# Mutating a nanobody against Candida replication factor A protein 3

The target is replication factor A protein 3 from Candida.

Target sequence: MSKIILIPSSLPQEYPDASISTPQRLRILAQVRQYIIHESTIIIDKVPTVTSQQSTPVKVDIFSGVVPGTIVNIDALYDGDTINPVEIYEVNGANFTPDNLQLIED

Starting nanobody, numbered sequentially along the chain: EVQLLESGGGEVQPGGSLRLSCAASGFTFSSNQMSWYRQAPGKQREWVSVIIKRGATDYAESVKGRFTISRDNAKNTLYLQMSSLRAEDTAVYYCAKHTLTPSGRLSPYWGQGTLVTVKP

Predicted complex (target, then binder):
Amino acid sequence: MSKIILIPSSLPQEYPDASISTPQRLRILAQVRQYIIHESTIIIDKVPTVTSQQSTPVKVDIFSGVVPGTIVNIDALYDGDTINPVEIYEVNGANFTPDNLQLIED
Amino acid sequence: EVQLLESGGGEVQPGGSLRLSCAASGFTFSSNQMSWYRQAPGKQREWVSVIIKRGATDYAESVKGRFTISRDNAKNTLYLQMSSLRAEDTAVYYCAKHTLTPSGRLSPYWGQGTLVTVKP
């Protein structure tokens, strides 16, 4: 059972007890803002068309060549410190709205 | 070149135990998230377990409490300790390293698999 996270930067507040011994399995909908080649990481943030809530960019360690601007659905394990993708799906986010979120949760 | 070689499969009675091993080479093992998948006859391949770089683990609900994933970074080896085995655990088990494709999808590198048969 997973909740879709729309604000990646809110994870420490939403899951303050997450840790290596009690990780949280989460699904994150986010936009890739940057790919940092030499660190094998991406920077993700909210998809602006899905929510107006405040968000700040979050670094994710992956072995990735993902193009900035790509919208991704990340099946992740959050250990209280890092977001660790188990699977990543590129999604067509051109028409995402709050009403369309049900289509990707399942 | 990435190579993953699974071993340790075999036949076992219900309630029995097996330990699977996956010997890894061709990449920095300790820096990589590793997973186990399985494929039963006539079924799609399914995720079983993951261990991330920092050591957190997770399991499919069907195996939680019975299987334990672990790794030995000095030996470049991934393990799956299986206990309380059931007939529905019969499958070919695959060790996997996750790699992101140019399209942004994770595409695991797969081993050849090792067969686990739990007798009915």

All structures and binding effects here come from computation, and none has been checked by experiment.

## Q33->Y, H98->F and L106->H

What do three new aromatic side chains in the nanobody's CDR1 and CDR3 do?

Prediction: The modelled interaction gets weaker, so the starting sequence remains the working design. Originally, binder Q33 hydrogen-bonds to the backbone of target P85, H98 grazes target V86, and L106 rests against target E87 and I88. The mutant cannot be placed reliably, and no single mutation can be blamed.

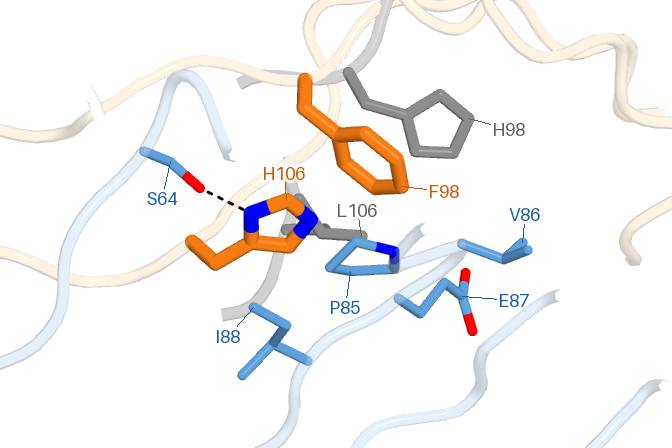
L106->H and H98->F near target S64 and P85 to I88, with old side chains gray, new ones orange and target residues blue. The close-ups each come from a single predicted structure, whose polar contacts are dashed; the description keeps to bonds found in a majority of the models.

## T99->S

Does removing a methyl group from this CDR3 residue matter?

Prediction: Predicted affinity is essentially unchanged, and the working design keeps T99. Threonine and serine both only brush target F63, which suggests that the methyl contributes little in this pose.

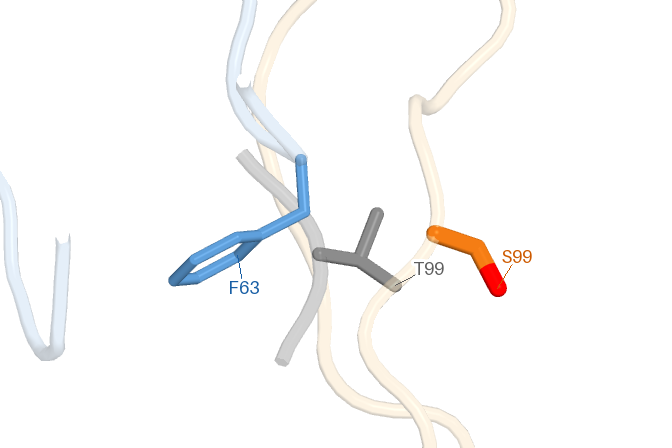
T99->S beside target F63.

## R54->Y and P102->M

How does a mutant with tyrosine in CDR2 and methionine in CDR3 fare?

Prediction: It is a poorer predicted binder and is set aside. Binder R54 lies against target I20 and forms salt bridges with target D79 and D81, while binder P102 makes no lasting contact. The new contacts are uncertain, but losing the positive charge beside two aspartates is a plausible cost.

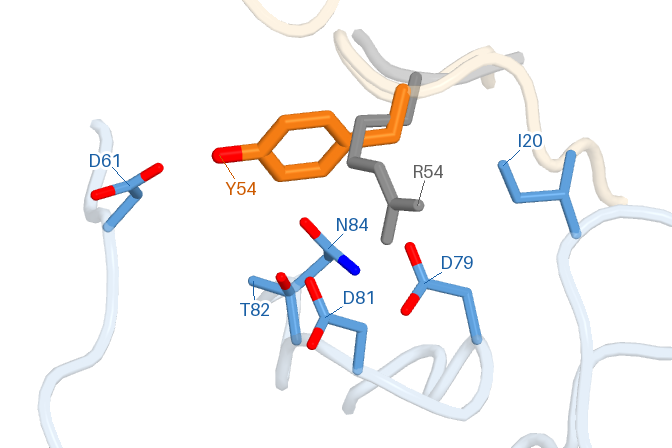
R54->Y near target I20, D79 and D81.

## I52->Y and K53->N

What follows when neighbouring CDR2 positions gain a ring and lose a charge?

Prediction: Predicted affinity falls sharply, and neither mutation is kept. Binder I52 sits against target D79 and N84, whereas K53 has no consistent partner. Tyrosine may be too bulky for that space, though the mutant yields no dependable pose to confirm it.

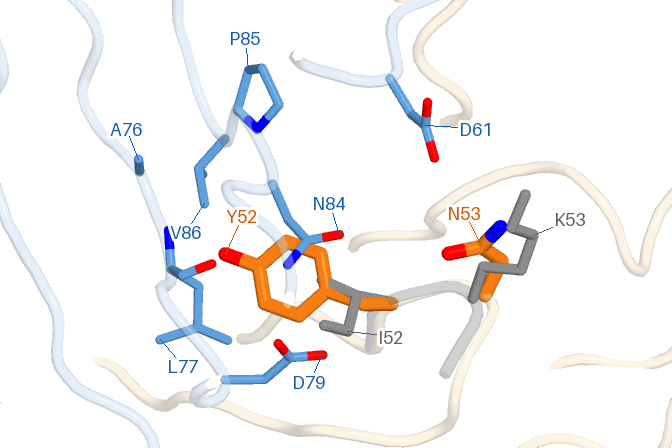
I52->Y and K53->N overlaid on the earlier pose, near target D61, L77, D79 and N84.

## G55->N, D58->E and L100->F

What is the effect of enlarging two CDR2 residues and one in CDR3?

Prediction: The modelled interaction gets much weaker, and the mutant is dropped. Binder D58 forms a salt bridge with target R25 and leans on target L77, G55 skims target I20, and L100 meets target S64. Glutamate keeps the charge but reaches farther, possibly straining the bridge. With the mutant's placement unresolved, either other mutation could also be responsible.

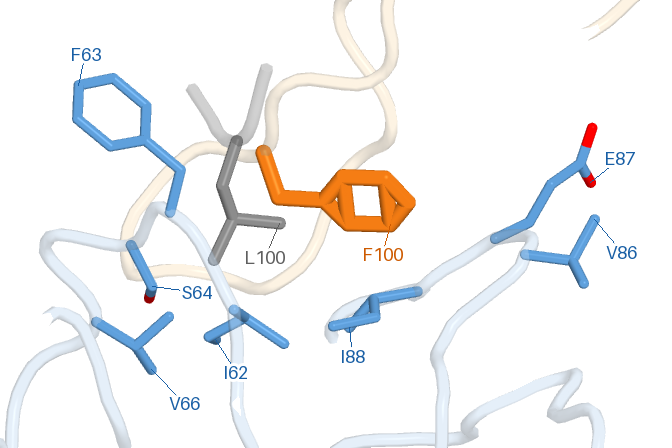
L100->F overlaid on the earlier pose, near target F63, S64 and V66.

## R54->Y, T99->L and L100->Y

How does tyrosine at position 54 fare alongside two larger CDR3 residues?

Prediction: The combination is predicted to weaken binding and is not retained. Tyrosine cannot reproduce the salt bridges from binder R54 to target D79 and D81, a likely cost. It is unclear what replaces the light touch of T99 on target F63, or the contact of L100 with target S64.

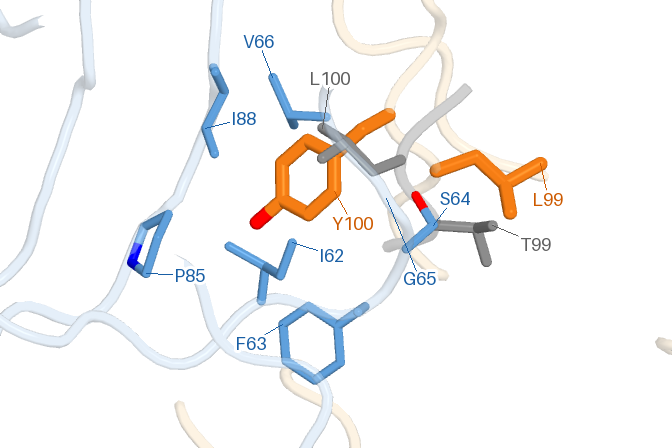
L100->Y and T99->L near target F63, S64 and V66.

## I52->W, T57->V and T99->D

What happens with tryptophan and valine in CDR2 and an acid in CDR3?

Prediction: Predicted affinity decreases greatly, leaving the working design as it is. Binder T57 only grazes target P23 and L77, as T99 does target F63, while I52 fits against target D79 and N84. Crowding by tryptophan is a reasonable suspicion, but no trustworthy pose emerges to test it.

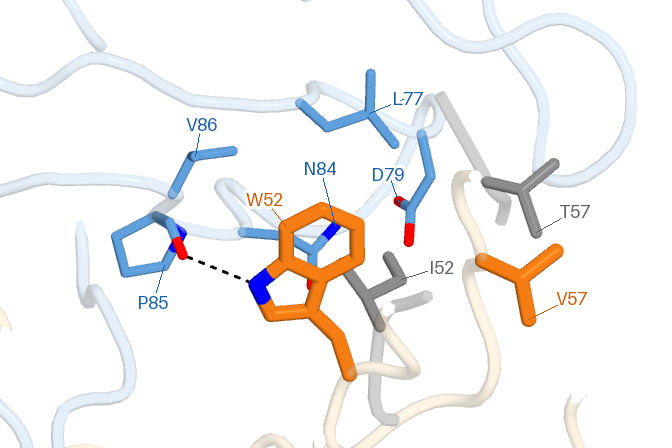
I52->W and T57->V near target L77, D79 and N84.

## D58->M

What does exchanging this CDR2 acid for a flexible hydrophobic residue do?

Prediction: Predicted affinity falls, so binder D58 stays. Methionine might still reach target L77, although its placement is uncertain, but it cannot form the salt bridge with target R25. This single mutation suggests that the aspartate's charge is useful.

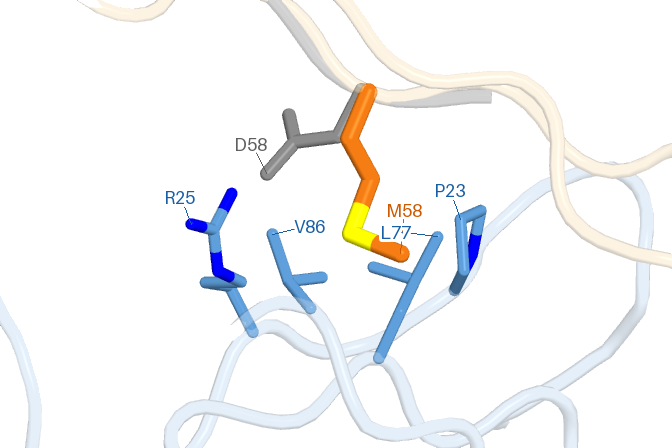
D58->M overlaid on the earlier pose, near target R25 and L77.

## A56->W, R105->V and L106->M

How does the nanobody respond to tryptophan in CDR2 plus two hydrophobic replacements in CDR3?

Prediction: It becomes a far poorer predicted binder, and all three mutations are discarded. Small binder A56 nestles against target I20 and P23, where tryptophan may not fit. Binder R105 had brushed target E90, and L106 had rested on target E87 and I88. The mutant's own contacts cannot be established.

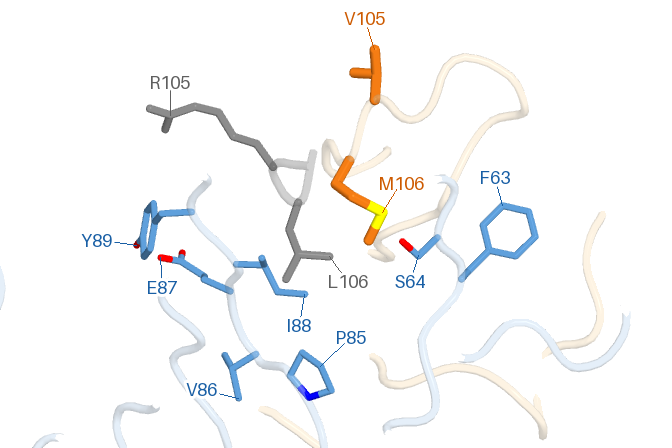
L106->M and R105->V overlaid on the earlier pose, near target E87, I88 and Y89.

## A56->Y and L100->R

What comes of adding a ring to CDR2 and a positive charge to CDR3?

Prediction: The pair is predicted to weaken binding greatly and is rejected. Tyrosine could crowd target I20 and P23, where alanine fits, and arginine puts a charge where leucine met target S64. Both explanations are tentative because the mutant has no well-defined pose.

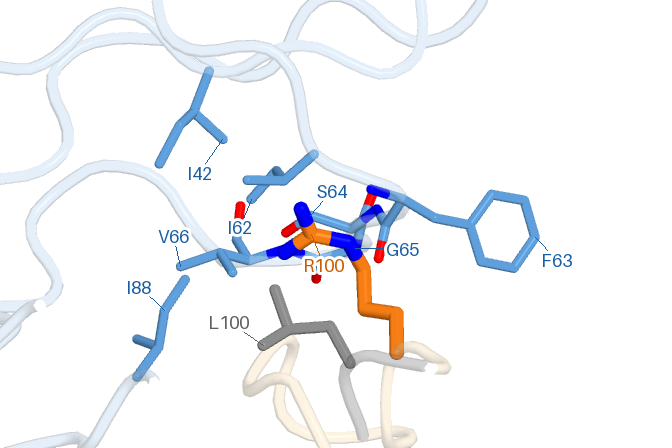
L100->R overlaid on the earlier pose, near target F63, S64 and V66.

## A56->S and D58->N

Do two CDR2 mutations that roughly preserve size make a difference?

Prediction: The modelled interaction gets weaker, and neither is adopted. Serine brings a hydroxyl to the position facing nonpolar target I20 and P23, while asparagine removes the charge that pairs with target R25. The new geometry is uncertain, but either change in chemistry could account for the loss.

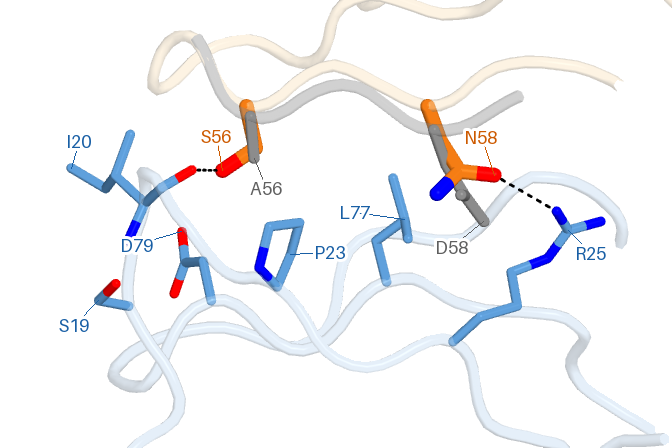
A56->S and D58->N near target I20, P23, R25 and L77.

## Q33->E, H98->L and T99->S

What does an acid in CDR1 do together with leucine and serine in CDR3?

Prediction: Predicted affinity decreases, and the working design stands. Unlike binder Q33, charged glutamate cannot donate a side-chain hydrogen bond to the backbone of target P85. That may matter more than the faint contacts of binder H98 and T99 with target V86 and F63, though the mutant cannot be positioned with confidence.

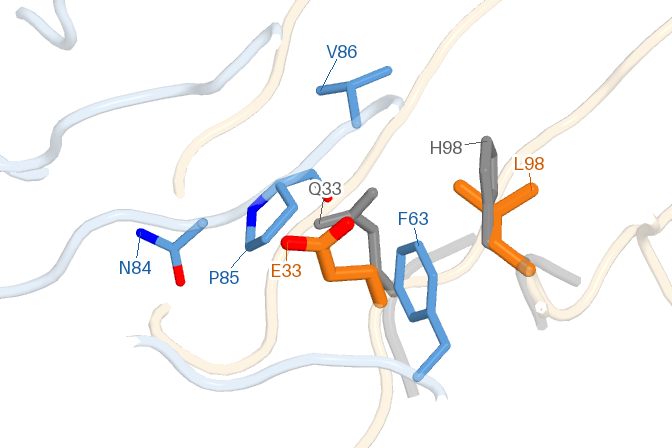
Q33->E and H98->L near target F63, P85 and V86.

## Q33->Y and G104->Y

How do tyrosines in both CDR1 and CDR3 fare?

Prediction: This mutant is a poorer predicted binder and goes no further. It replaces the amide bonded to target P85 and a glycine that just reaches target V66. Added bulk or reduced loop flexibility may contribute, but no clear pose distinguishes them.

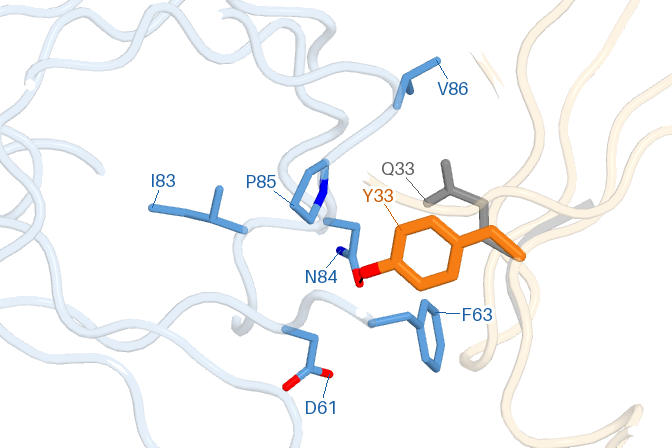
Q33->Y near target F63, N84 and P85.

## I52->V

What happens when this CDR2 side chain is shortened by one carbon?

Prediction: Predicted affinity rises, and the mutant becomes the working design. Valine keeps the contact with target N84 but no longer presses against target D79. It may ease crowding near the aspartate that binder R54 pairs with, an idea consistent with the losses in mutants carrying tyrosine or tryptophan here.

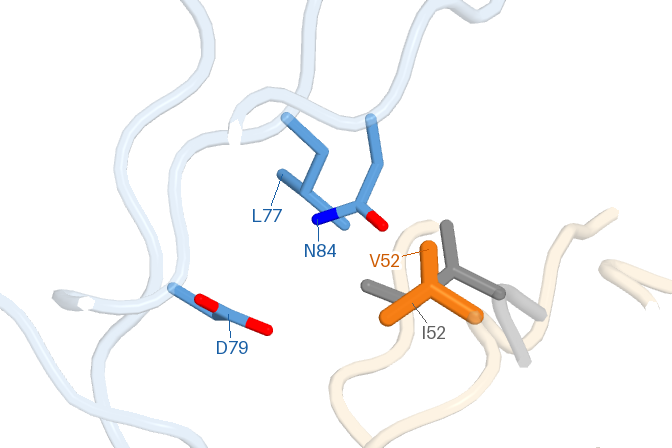
I52->V near target L77, D79 and N84.

## Q33->T

With V52 in place, what does a shorter polar residue in CDR1 do?

Prediction: It is predicted to weaken binding, so the working design keeps Q33. Threonine only brushes target N84 and P85, and the hydrogen bond to the P85 backbone disappears. Binder L100 gains a contact with target V66, which apparently does not compensate.

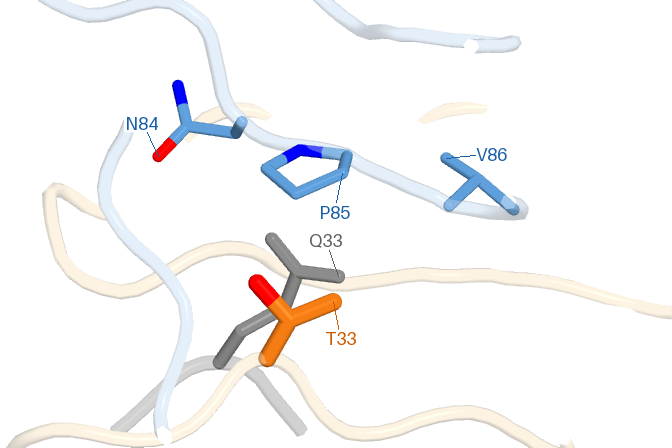
Q33->T near target N84, P85 and V86.

## K97->V and L106->V

What is the effect of two valines in CDR3?

Prediction: The modelled interaction gets stronger, and both join the working design. The pose shifts: binder L106 had been only skimming target V86, E87 and I88, whereas V106 settles against target I62, F63 and S64. Binder W47 gains contacts with target R25 and V86, while L100 leaves target F63. Neither residue at binder position 97 holds a steady contact, but that mutation could act indirectly, so the credit cannot be divided.

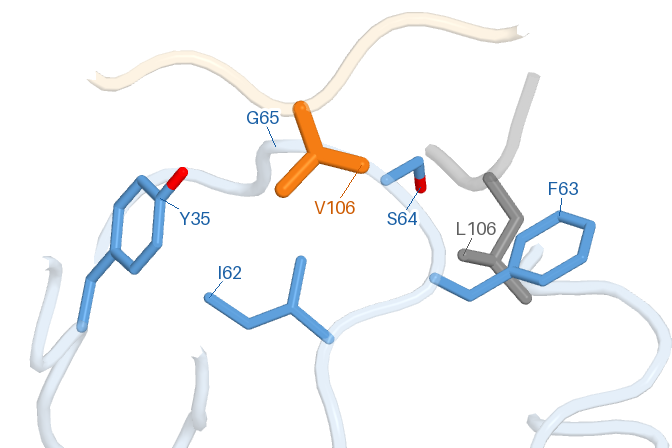
L106->V near target I62, F63 and S64, with the old binder overlaid on the new pose.

## R54->K, A56->T and G104->M

How does a different positive residue in CDR2 fare when two small residues also grow?

Prediction: Predicted affinity falls steeply, and none of the three is kept. Binder R54 bridges target D79 and D81 and hydrogen-bonds to the D79 backbone, a network lysine may not match. Threonine may crowd target I20 and P23, and methionine replaces a glycine grazing target Y35 and I37. The mutant's pose is too uncertain to separate these effects.

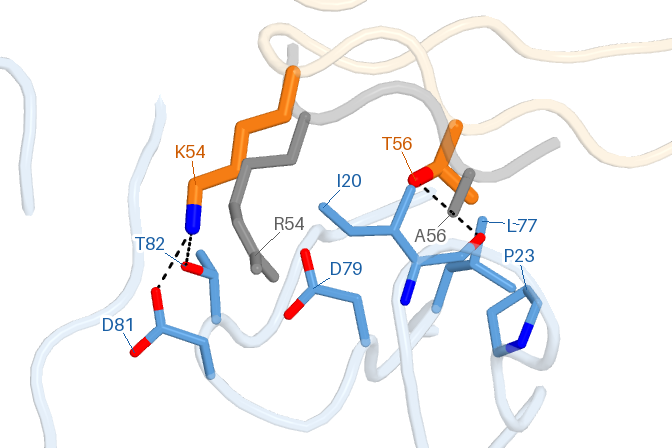
R54->K and A56->T near target I20, P23, D79 and D81.

## V52->L and V106->L

What follows when valines in CDR2 and CDR3 become leucines?

Prediction: The mutant is a much poorer predicted binder, so both valines stay. Binder V52 fits against target N84, and V106 against target I62, F63 and S64. Leucine is longer and branches farther from the backbone, which could upset either fit, although the new contacts remain undetermined.

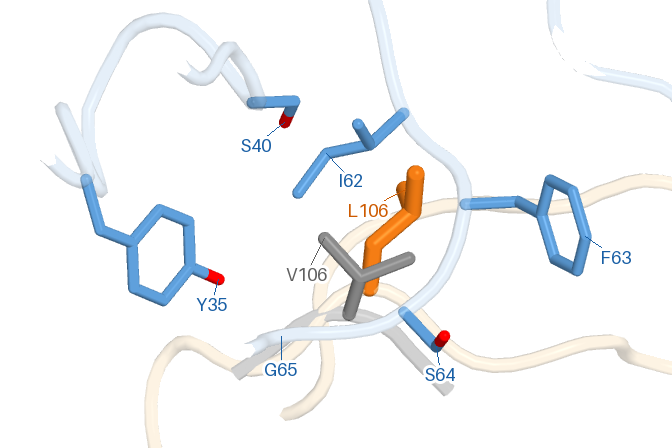
V106->L near target I62, F63 and S64.

## Q33->T, H98->G and T99->S

What do three smaller residues across CDR1 and CDR3 do together?

Prediction: Predicted affinity increases, and all three enter the working design. The pose shifts again. Binder T33 gives up the hydrogen bond to target P85, and G98 only grazes target F63 and V86, where H98 had rested firmly on F63. Binder V2, F27 and N32 now gather around F63, and S99 meets target E87 and I88, whereas T99 had no steady partner. Binder V106 leaves target I62 and S64.

Removing the histidine ring may make room for this arrangement. However, H98->G is never tested alone, and the other two were tested singly only in earlier backgrounds, so the gain belongs to the combination.

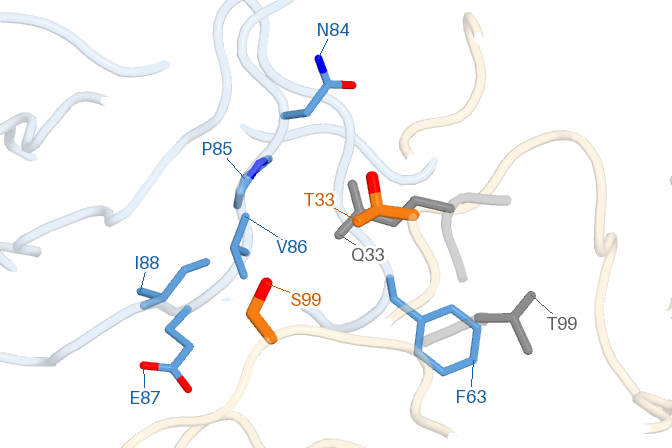
Q33->T and T99->S near target F63, N84, P85, E87 and I88.

## The resulting design and what the predictions favor

The best design overall carries Q33->T, I52->V, K97->V, H98->G, T99->S and L106->V. It is a far better predicted binder than the starting nanobody, with moderate confidence in its modelled interface.

Final sequence: EVQLLESGGGEVQPGGSLRLSCAASGFTFSSNTMSWYRQAPGKQREWVSVIVKRGATDYAESVKGRFTISRDNAKNTLYLQMSSLRAEDTAVYYCAVGSLTPSGRVSPYWGQGTLVTVKP

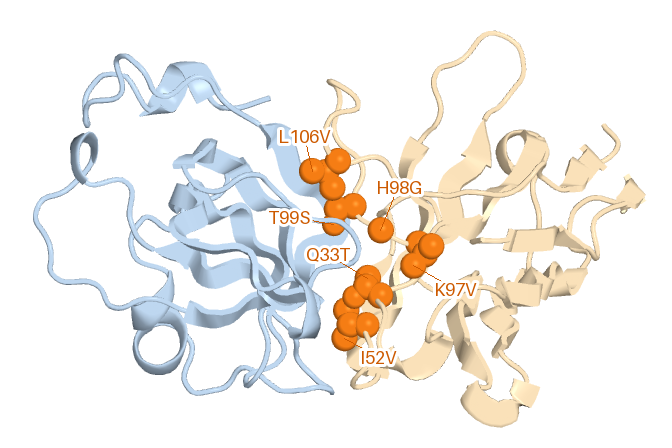
The whole final complex, with the target pale blue, the binder pale orange and side chains that differ from the start as orange spheres.

In CDR2, the predictions favor complementary charges: arginine at binder position 54 for target D79 and D81, and aspartate at 58 for target R25. In the final pose, binder K53 also pairs with target D61. Compact nonpolar residues suit the positions between them, with valine at 52 against target L77 and N84, and alanine at 56 against target I20 and P23.

Elsewhere, the favored pose surrounds target F63 with mostly nonpolar or aromatic binder residues: V2, F27, N32, V97 and Y109. Binder S99 to P102 run along the target strand from E87 to Y89, with a backbone hydrogen bond from L100 to target I88, and binder R105 forms a salt bridge with target E90. In the framework, Y37 hydrogen-bonds to target E87, and W47 covers target R25 and V86. These contacts are not tested individually in this pose.

The predictions argue against removing the charge at binder position 58 and, on the evidence of combined mutations, against replacing R54 or enlarging positions 52 and 56. They favor small residues at 33, 98 and 99, and valines at 97 and 106, as sets whose members should not be assumed to help alone.